Researcher: The binder covers a largely helical face of a DUF3077 domain-containing protein from Pseudomonas, where nonpolar side chains lie among charged ones.

The target sequence is: MKRATTKKTDFDALNGLKDTPLFSVNSGAPIPEVIENVSCMLDIARSLTRKAEGMPLEANCVYALEMIITQTKAAVDAVLAGLLEAEQAEPGKE

The starting design, a 72-residue minibinder with three helices, is: MNLTDEERRAYRRVLDKAVDLMEALARIGERDGDPAAARLADMVRATFLGDPRNPESSRERRAAVRRVLGED

Co-folded model of the target and the binder:
């Protein structure tokens, strides 16, 4: 099987502390499922912004949105890195 | 690349949803004077559309996305 998978991608959750990421996207995850997860997380984030329409965001909503955006960033980075690595690994094969 | 046409369309939908989310947060930041919403909008933009503070990385990211989507 020659399908690309994700590359491990850490993401920070401690006020930008560079040496202590709390979470990571696992390497080897199937990219179509990761794309579906990102799609669902963005739906959730969009729903939260609709509830806040016309009012400032509540603190818990800001935290939830930040968590979703950070997770989706790491997931997309992992997908793109995995696809690029797979492309580079194949250029010398015939 | 091993992505199917369906997977490419799914990735395109992710980008469209990200733009919609970014615009919603930007409206809250502008209309309500909510700096947290403005920062969140900037985070979404950097995540999915490219980080304007690093134009080289943004060009590489956009090129990678075009290859994934099959748009040379």

What do the comparisons rest on?

Modeller: The structures and every effect on binding are computational predictions, and none is measured.

Researcher: Does V14A with A64L undermine what the starting design does against the target?

Modeller: No, the pair is predicted to build on it, and this variant becomes the running best. In helix 1, V14 rests against target V38 and S39, while alanine only grazes V38 and L42. In helix 3, leucine reaches target L80, where A64 has no lasting contact. Binder A18 also meets target L42, though some contacts with target L57 and L83 go. The added nonpolar packing may explain the gain, but neither mutation can take the credit alone.

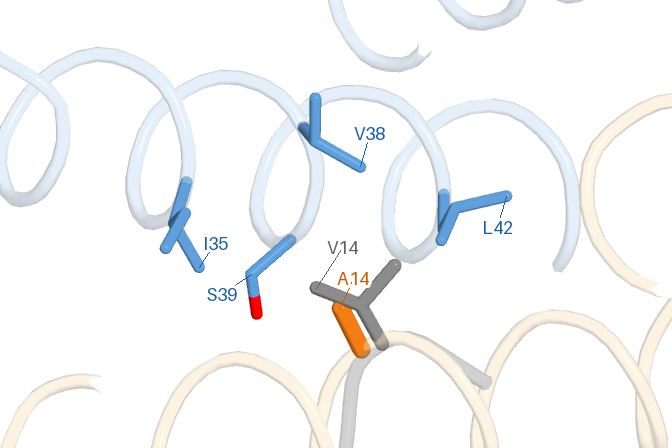
V14A beside target I35, V38, S39 and L42, with the old side chain gray, the new one orange and target residues blue. The close-ups each come from a single predicted structure, whose polar contacts are dashed; only those that persist from model to model count as bonds in the text.

Researcher: Does I28K make the binder bind better?

Modeller: No, predicted binding stays about the same, so isoleucine remains. At this helix 1 site, it only brushes target T49, E53 and L57. Lysine lies against target A52 and L57 and hydrogen-bonds to the backbone of A52 and M55. The cost of taking its charge partly out of water may offset those bonds.

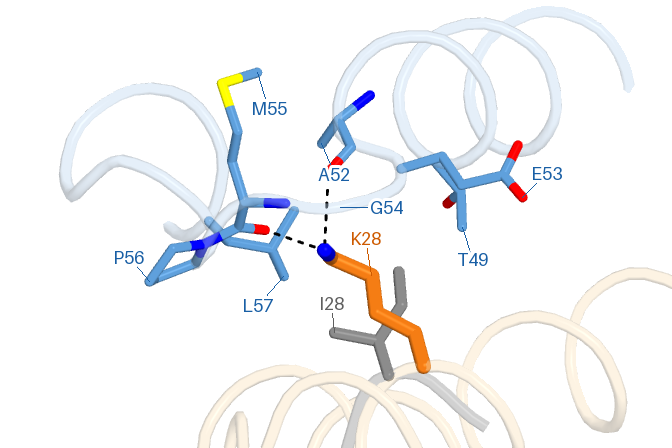
I28K with target T49 and the stretch from A52 to L57.

Researcher: How does L25G change binding?

Modeller: It sharply erodes predicted binding. L25 in helix 1 sits against target T49, and glycine loses that contact. Binder A24 and L40 also let go of target R46 and V62, respectively. Glycine probably leaves a gap, and its flexibility may weaken the helix.

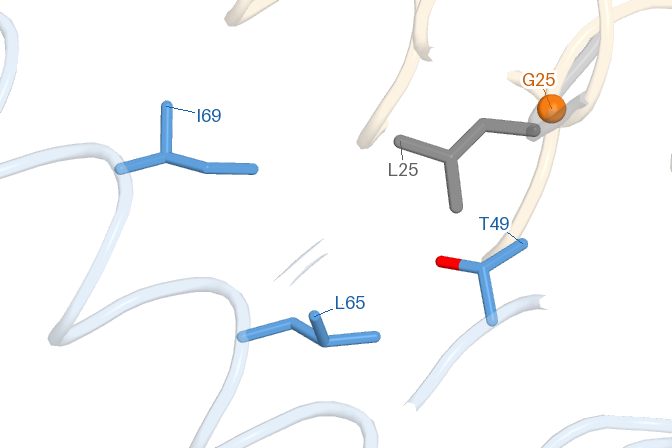
L25G with target T49, L65 and I69.

Researcher: Is the binder worse after A10F than the running best?

Modeller: No, it is predicted to bind about the same. A10 in helix 1 skims target I35, whereas phenylalanine covers P32, I35 and E36. The broader contact brings no clear benefit, and alanine stays.

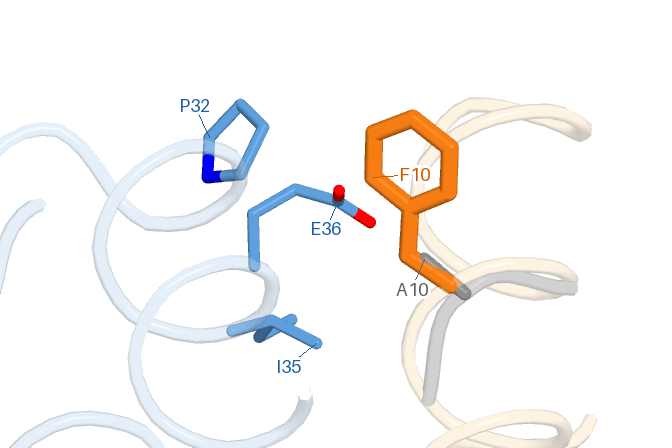
A10F with target P32, I35 and E36.

Researcher: Would a variant with K17L and R31N be preferred over the running best?

Modeller: No, the predictions favor neither. In helix 1, K17 hydrogen-bonds to target S39 and forms a salt bridge with D43. Leucine gives up those bonds but lies along target S39, L42 and R46. Asparagine loses R31's hold on target E53, while binder D32 gains hydrogen bonds to the backbone of target G54 and M55. The gains and losses may cancel.

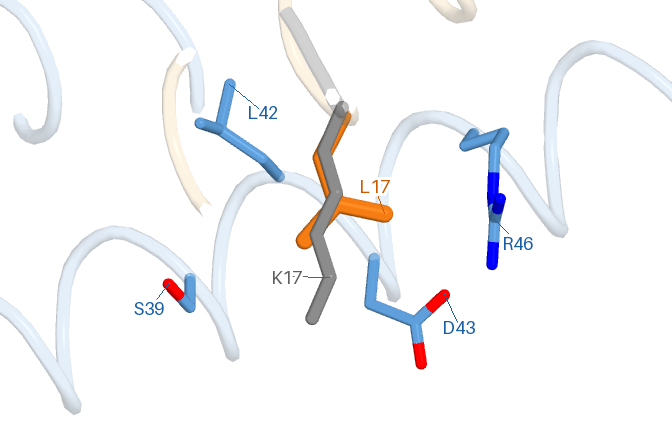
K17L with target S39, L42, D43 and R46.

Researcher: Is A10I with T47Y bad news for binding?

Modeller: No, the prediction is neutral, and neither is kept. Isoleucine contacts target I35 and E36. In helix 2, T47 touches target K73 and V76, while tyrosine shifts to I69 and K73. Binder D20 also loses its salt bridge to target R46, so the variant seems to trade some contacts for others.

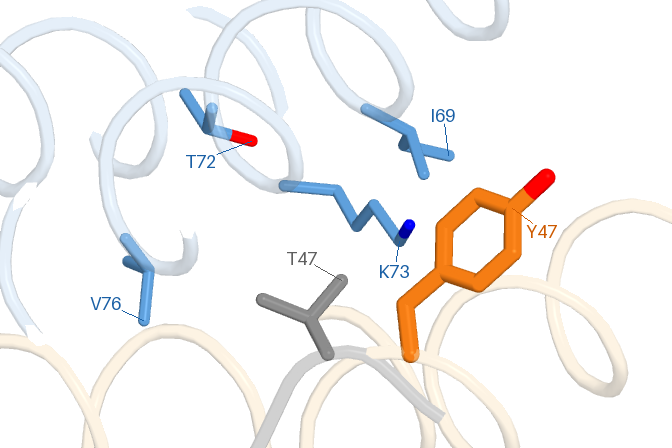
T47Y with target I69, T72, K73 and V76.

Researcher: Does T47V undermine what the running best does well?

Modeller: No, it improves predicted binding and is carried forward. Valine keeps threonine's contacts with target K73 and V76 and adds T72, while binder A46 meets target K73. Valine has nearly the same shape, with a methyl replacing the hydroxyl. A compact nonpolar group probably suits the patch formed by target V76 and the carbon stem of K73.

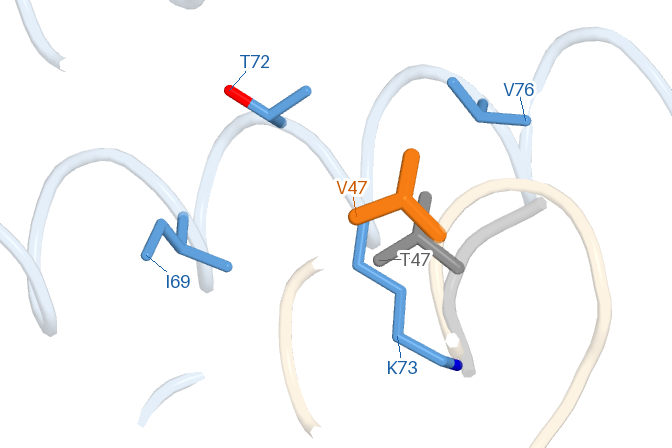
T47V with target I69, T72, K73 and V76.

Researcher: Do L25K and R27K together improve binding?

Modeller: No, predicted binding is far worse. K25 still touches target T49, and K27 avoids R27's close approach to the like-charged target R46. However, binder L40 loses target V62 and I69. A charge in leucine's nonpolar place may disturb nearby packing. That fits the glycine result, although R27K could share the blame.

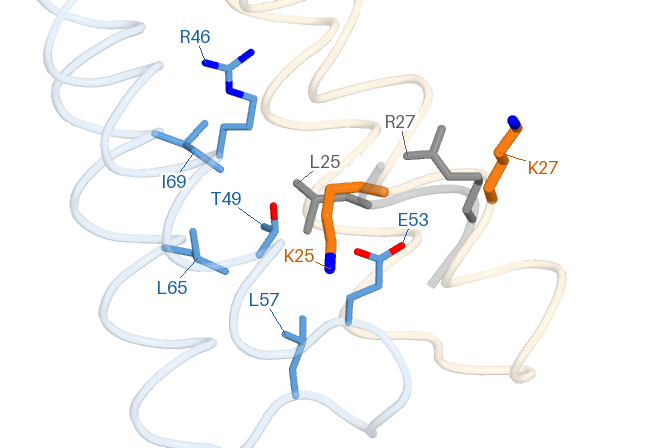
L25K and R27K with target R46, T49, E53, L57, L65 and I69.

Researcher: How does A10K with R39Y change binding?

Modeller: It leaves predicted binding as is, so the running best stands. Lysine, like alanine, makes only glancing contact with target I35 and E36. In helix 2, tyrosine replaces R39's salt bridge to target E66 with a hydrogen bond, which appears to be an adequate substitute.

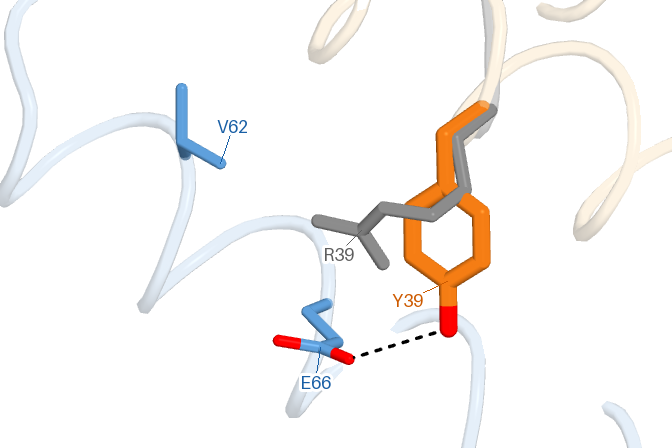
R39Y with target V62 and E66.

Researcher: With V47 now in the binder, does I28K make it worse than the running best?

Modeller: No, modelled binding is again about the same. Isoleucine here leans on target L57. Lysine keeps that contact, adds target A52 and bonds to the backbone of A52 and M55. Those bonds bring no net advantage in either background, so I28 stays.

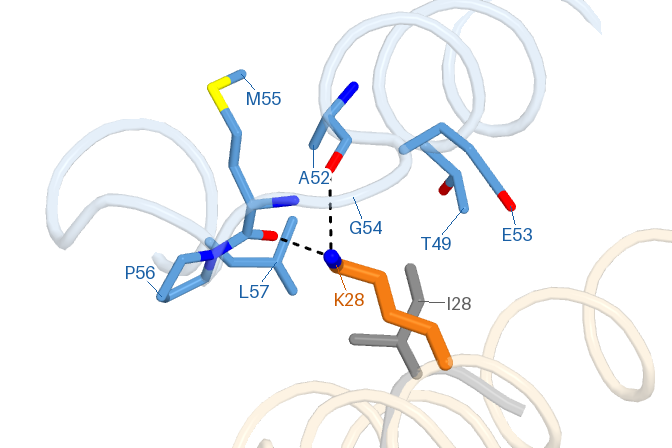
I28K amid target T49 and residues A52 to L57.

Researcher: Would the V44M variant be preferred for engaging the target?

Modeller: No, the running best is predicted to bind better. V44 in helix 2 sits against target I69. Methionine keeps that contact and extends to target L42, but binder A18 loses its own contact with that leucine. The longer side chain may crowd an already filled space.

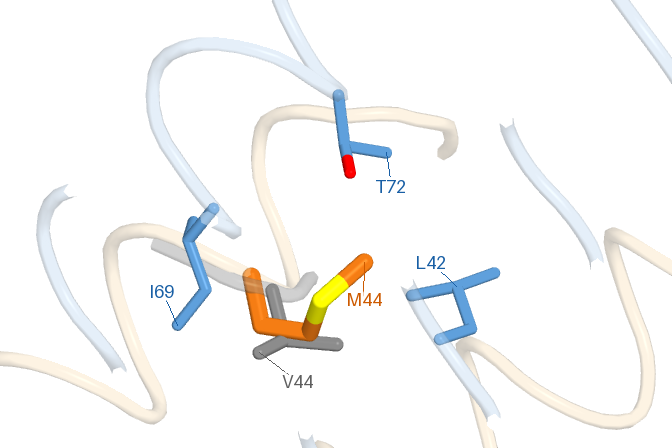
V44M with target L42, I69 and T72.

Researcher: Is N2Q bad news for binding?

Modeller: No, it is computed to be neutral and is not adopted. N2, in the binder's opening loop, hydrogen-bonds to target R3 and the backbone of K2. Glutamine scarcely reaches target R3. Bonds between chain ends may be too mobile to contribute much.

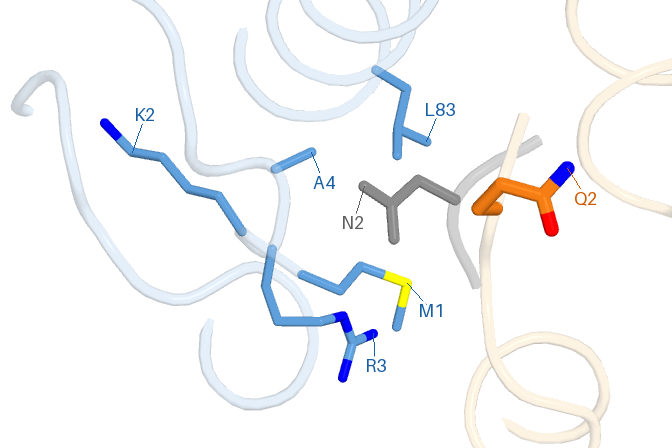
N2Q with target M1, K2, R3, A4 and L83.

Researcher: Does I28Y with M43H undermine the running best?

Modeller: Yes, predicted binding falls. Tyrosine leaves target L57 for T49, A52 and E53, hydrogen-bonding to their backbone. In helix 2, M43 lies across target E66 and I69, while histidine touches I69 and T70. Either rigid ring might fit less well than the side chain it replaces, but their effects cannot be separated here.

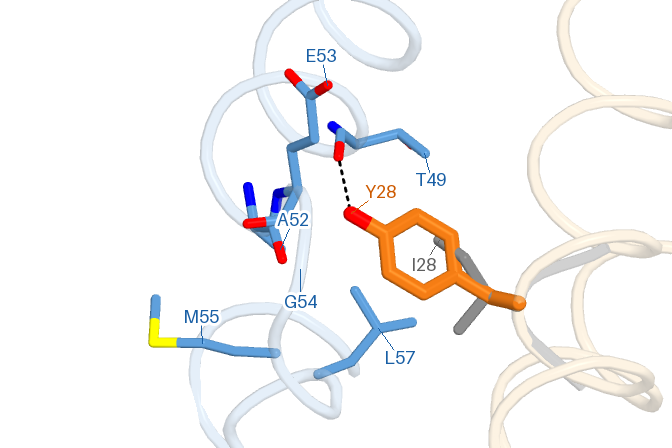
I28Y with target T49, A52, E53, G54, M55 and L57.

Researcher: Does I28M make it bind better?

Modeller: No, expected binding hardly moves, and the mutation is left out. Methionine retains isoleucine's contact with target L57 and adds A52 and E53. As with lysine, reaching more of this helix end and loop is tolerated without a clear gain.

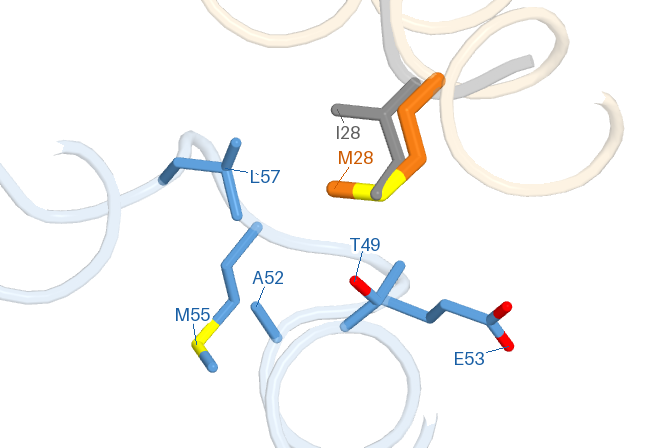
I28M with target T49, A52, E53, M55 and L57.

Researcher: Briefly, what does R13A do to binding?

Modeller: It leaves predicted binding about level, and R13 stays. Alanine removes a salt bridge from helix 1 to target E36 and makes no lasting contact itself. Water competes for charged groups, which may be why this pairing is dispensable.

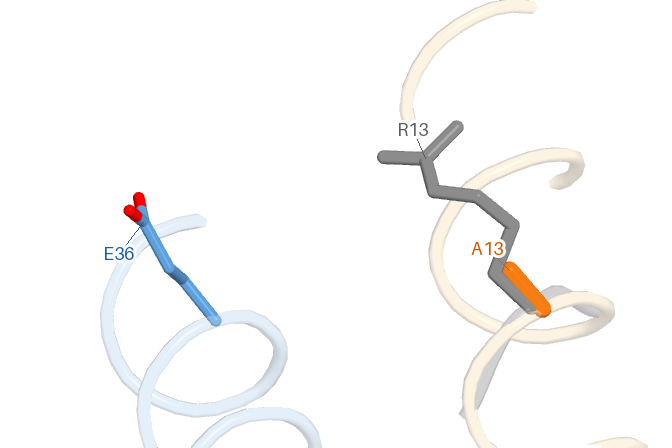
R13A with target E36.

Researcher: Is the binder worse after A24H?

Modeller: No, it is expected to bind about as well, so the running best is unchanged. A24 in helix 1 lightly touches target R46, T49 and E53. Histidine settles against target R46 and T49 and hydrogen-bonds to both, but binder D20 loses its packing against that arginine, perhaps offsetting the gain.

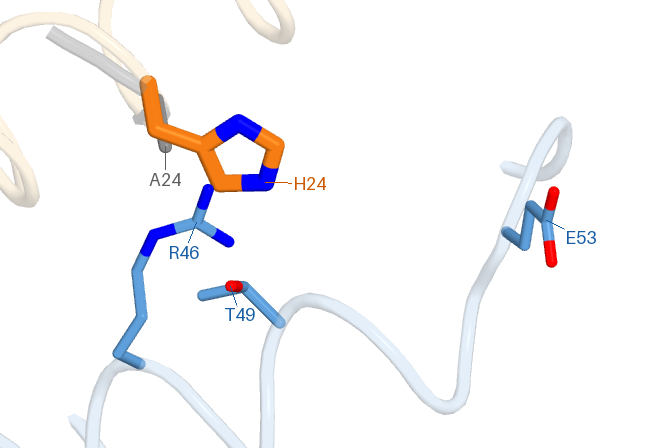
A24H with target R46, T49 and E53.

Researcher: Would the D32R variant be preferred over the running best?

Modeller: No, neither is predicted to bind better. At the end of helix 1, aspartate grazes target P56, and arginine grazes E53, G54 and M55. With such light contact, reversing the charge seems to matter little.

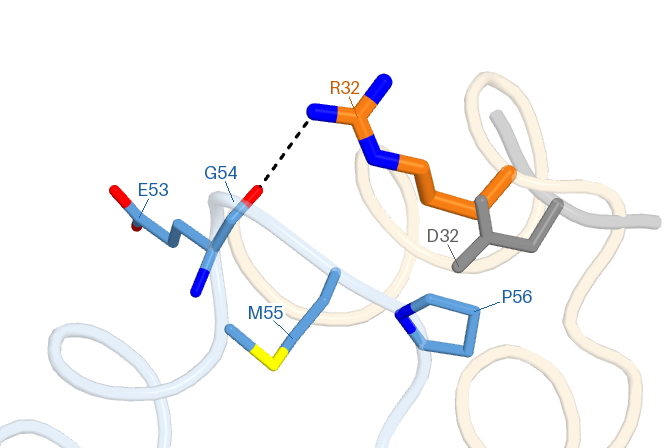
D32R with target E53, G54, M55 and P56.

Researcher: Is Y11F bad news for binding?

Modeller: No, predicted binding rises, and this variant becomes the running best. Both rings reach from helix 1 to target I35 and L80, so the contacts alone do not explain the gain. Phenylalanine lacks the hydroxyl and may avoid the cost of burying a polar group among nonpolar side chains.

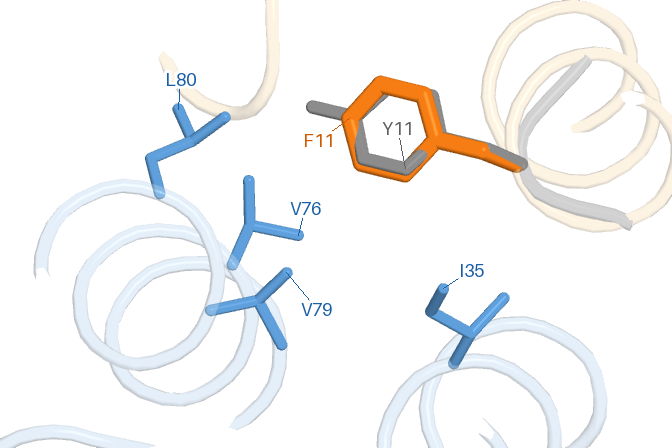
Y11F with target I35, V76, V79 and L80.

Researcher: Does L3F with R67V undermine what the running best does well?

Modeller: Yes, the pair weakens predicted binding and is dropped. Phenylalanine in the opening loop touches target L83, as leucine does. Valine in helix 3 loses R67's salt bridge to target E87, and binder N2 loses contacts with target K2, R3 and A4. The missing bridge or a loop displaced by the ring could be responsible, though N2Q suggests that losing N2's hydrogen bonds is not enough.

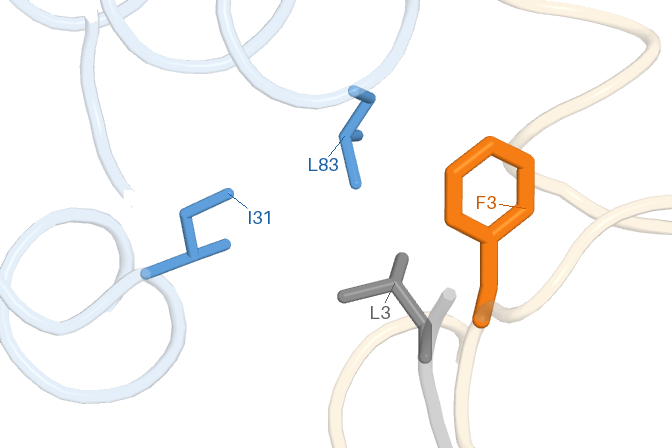
L3F with target I31 and L83.

Researcher: Which design comes out best overall?

Modeller: The one carrying Y11F, V14A, T47V and A64L. It is predicted to bind far better than the start, with a confidently modelled interface.

Its sequence is: MNLTDEERRAFRRALDKAVDLMEALARIGERDGDPAAARLADMVRAVFLGDPRNPESSRERRALVRRVLGED

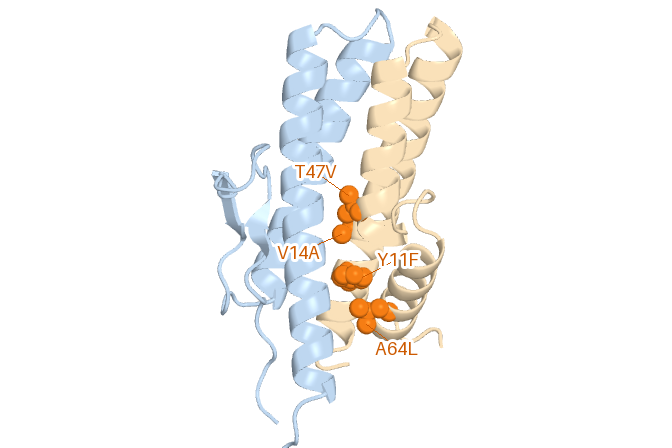
The whole final complex, with the target pale blue, the binder pale orange and side chains that differ from the start as orange spheres.

Researcher: What does this target want from a binder?

Modeller: The predictions favor nonpolar side chains sized to fit its helical face. That means an aromatic ring without a hydroxyl at binder position 11, against target I35 and L80, and a compact valine at 47, against target T72, K73 and V76. Alanine at 14 and leucine at 64 are favored as a pair. The predictions also favor keeping leucine at 25, against target T49, and valine at 44, against target I69.

Binder positions 2, 10, 13, 24 and 32 appear more forgiving, as does 28 with lysine or methionine, and extra contacts there bring no clear predicted gain. The predictions argue against glycine at 25 and methionine at 44, and against the pairs L25K with R27K, I28Y with M43H, and L3F with R67V. On this surface, they favor a close nonpolar fit over additional hydrogen bonds.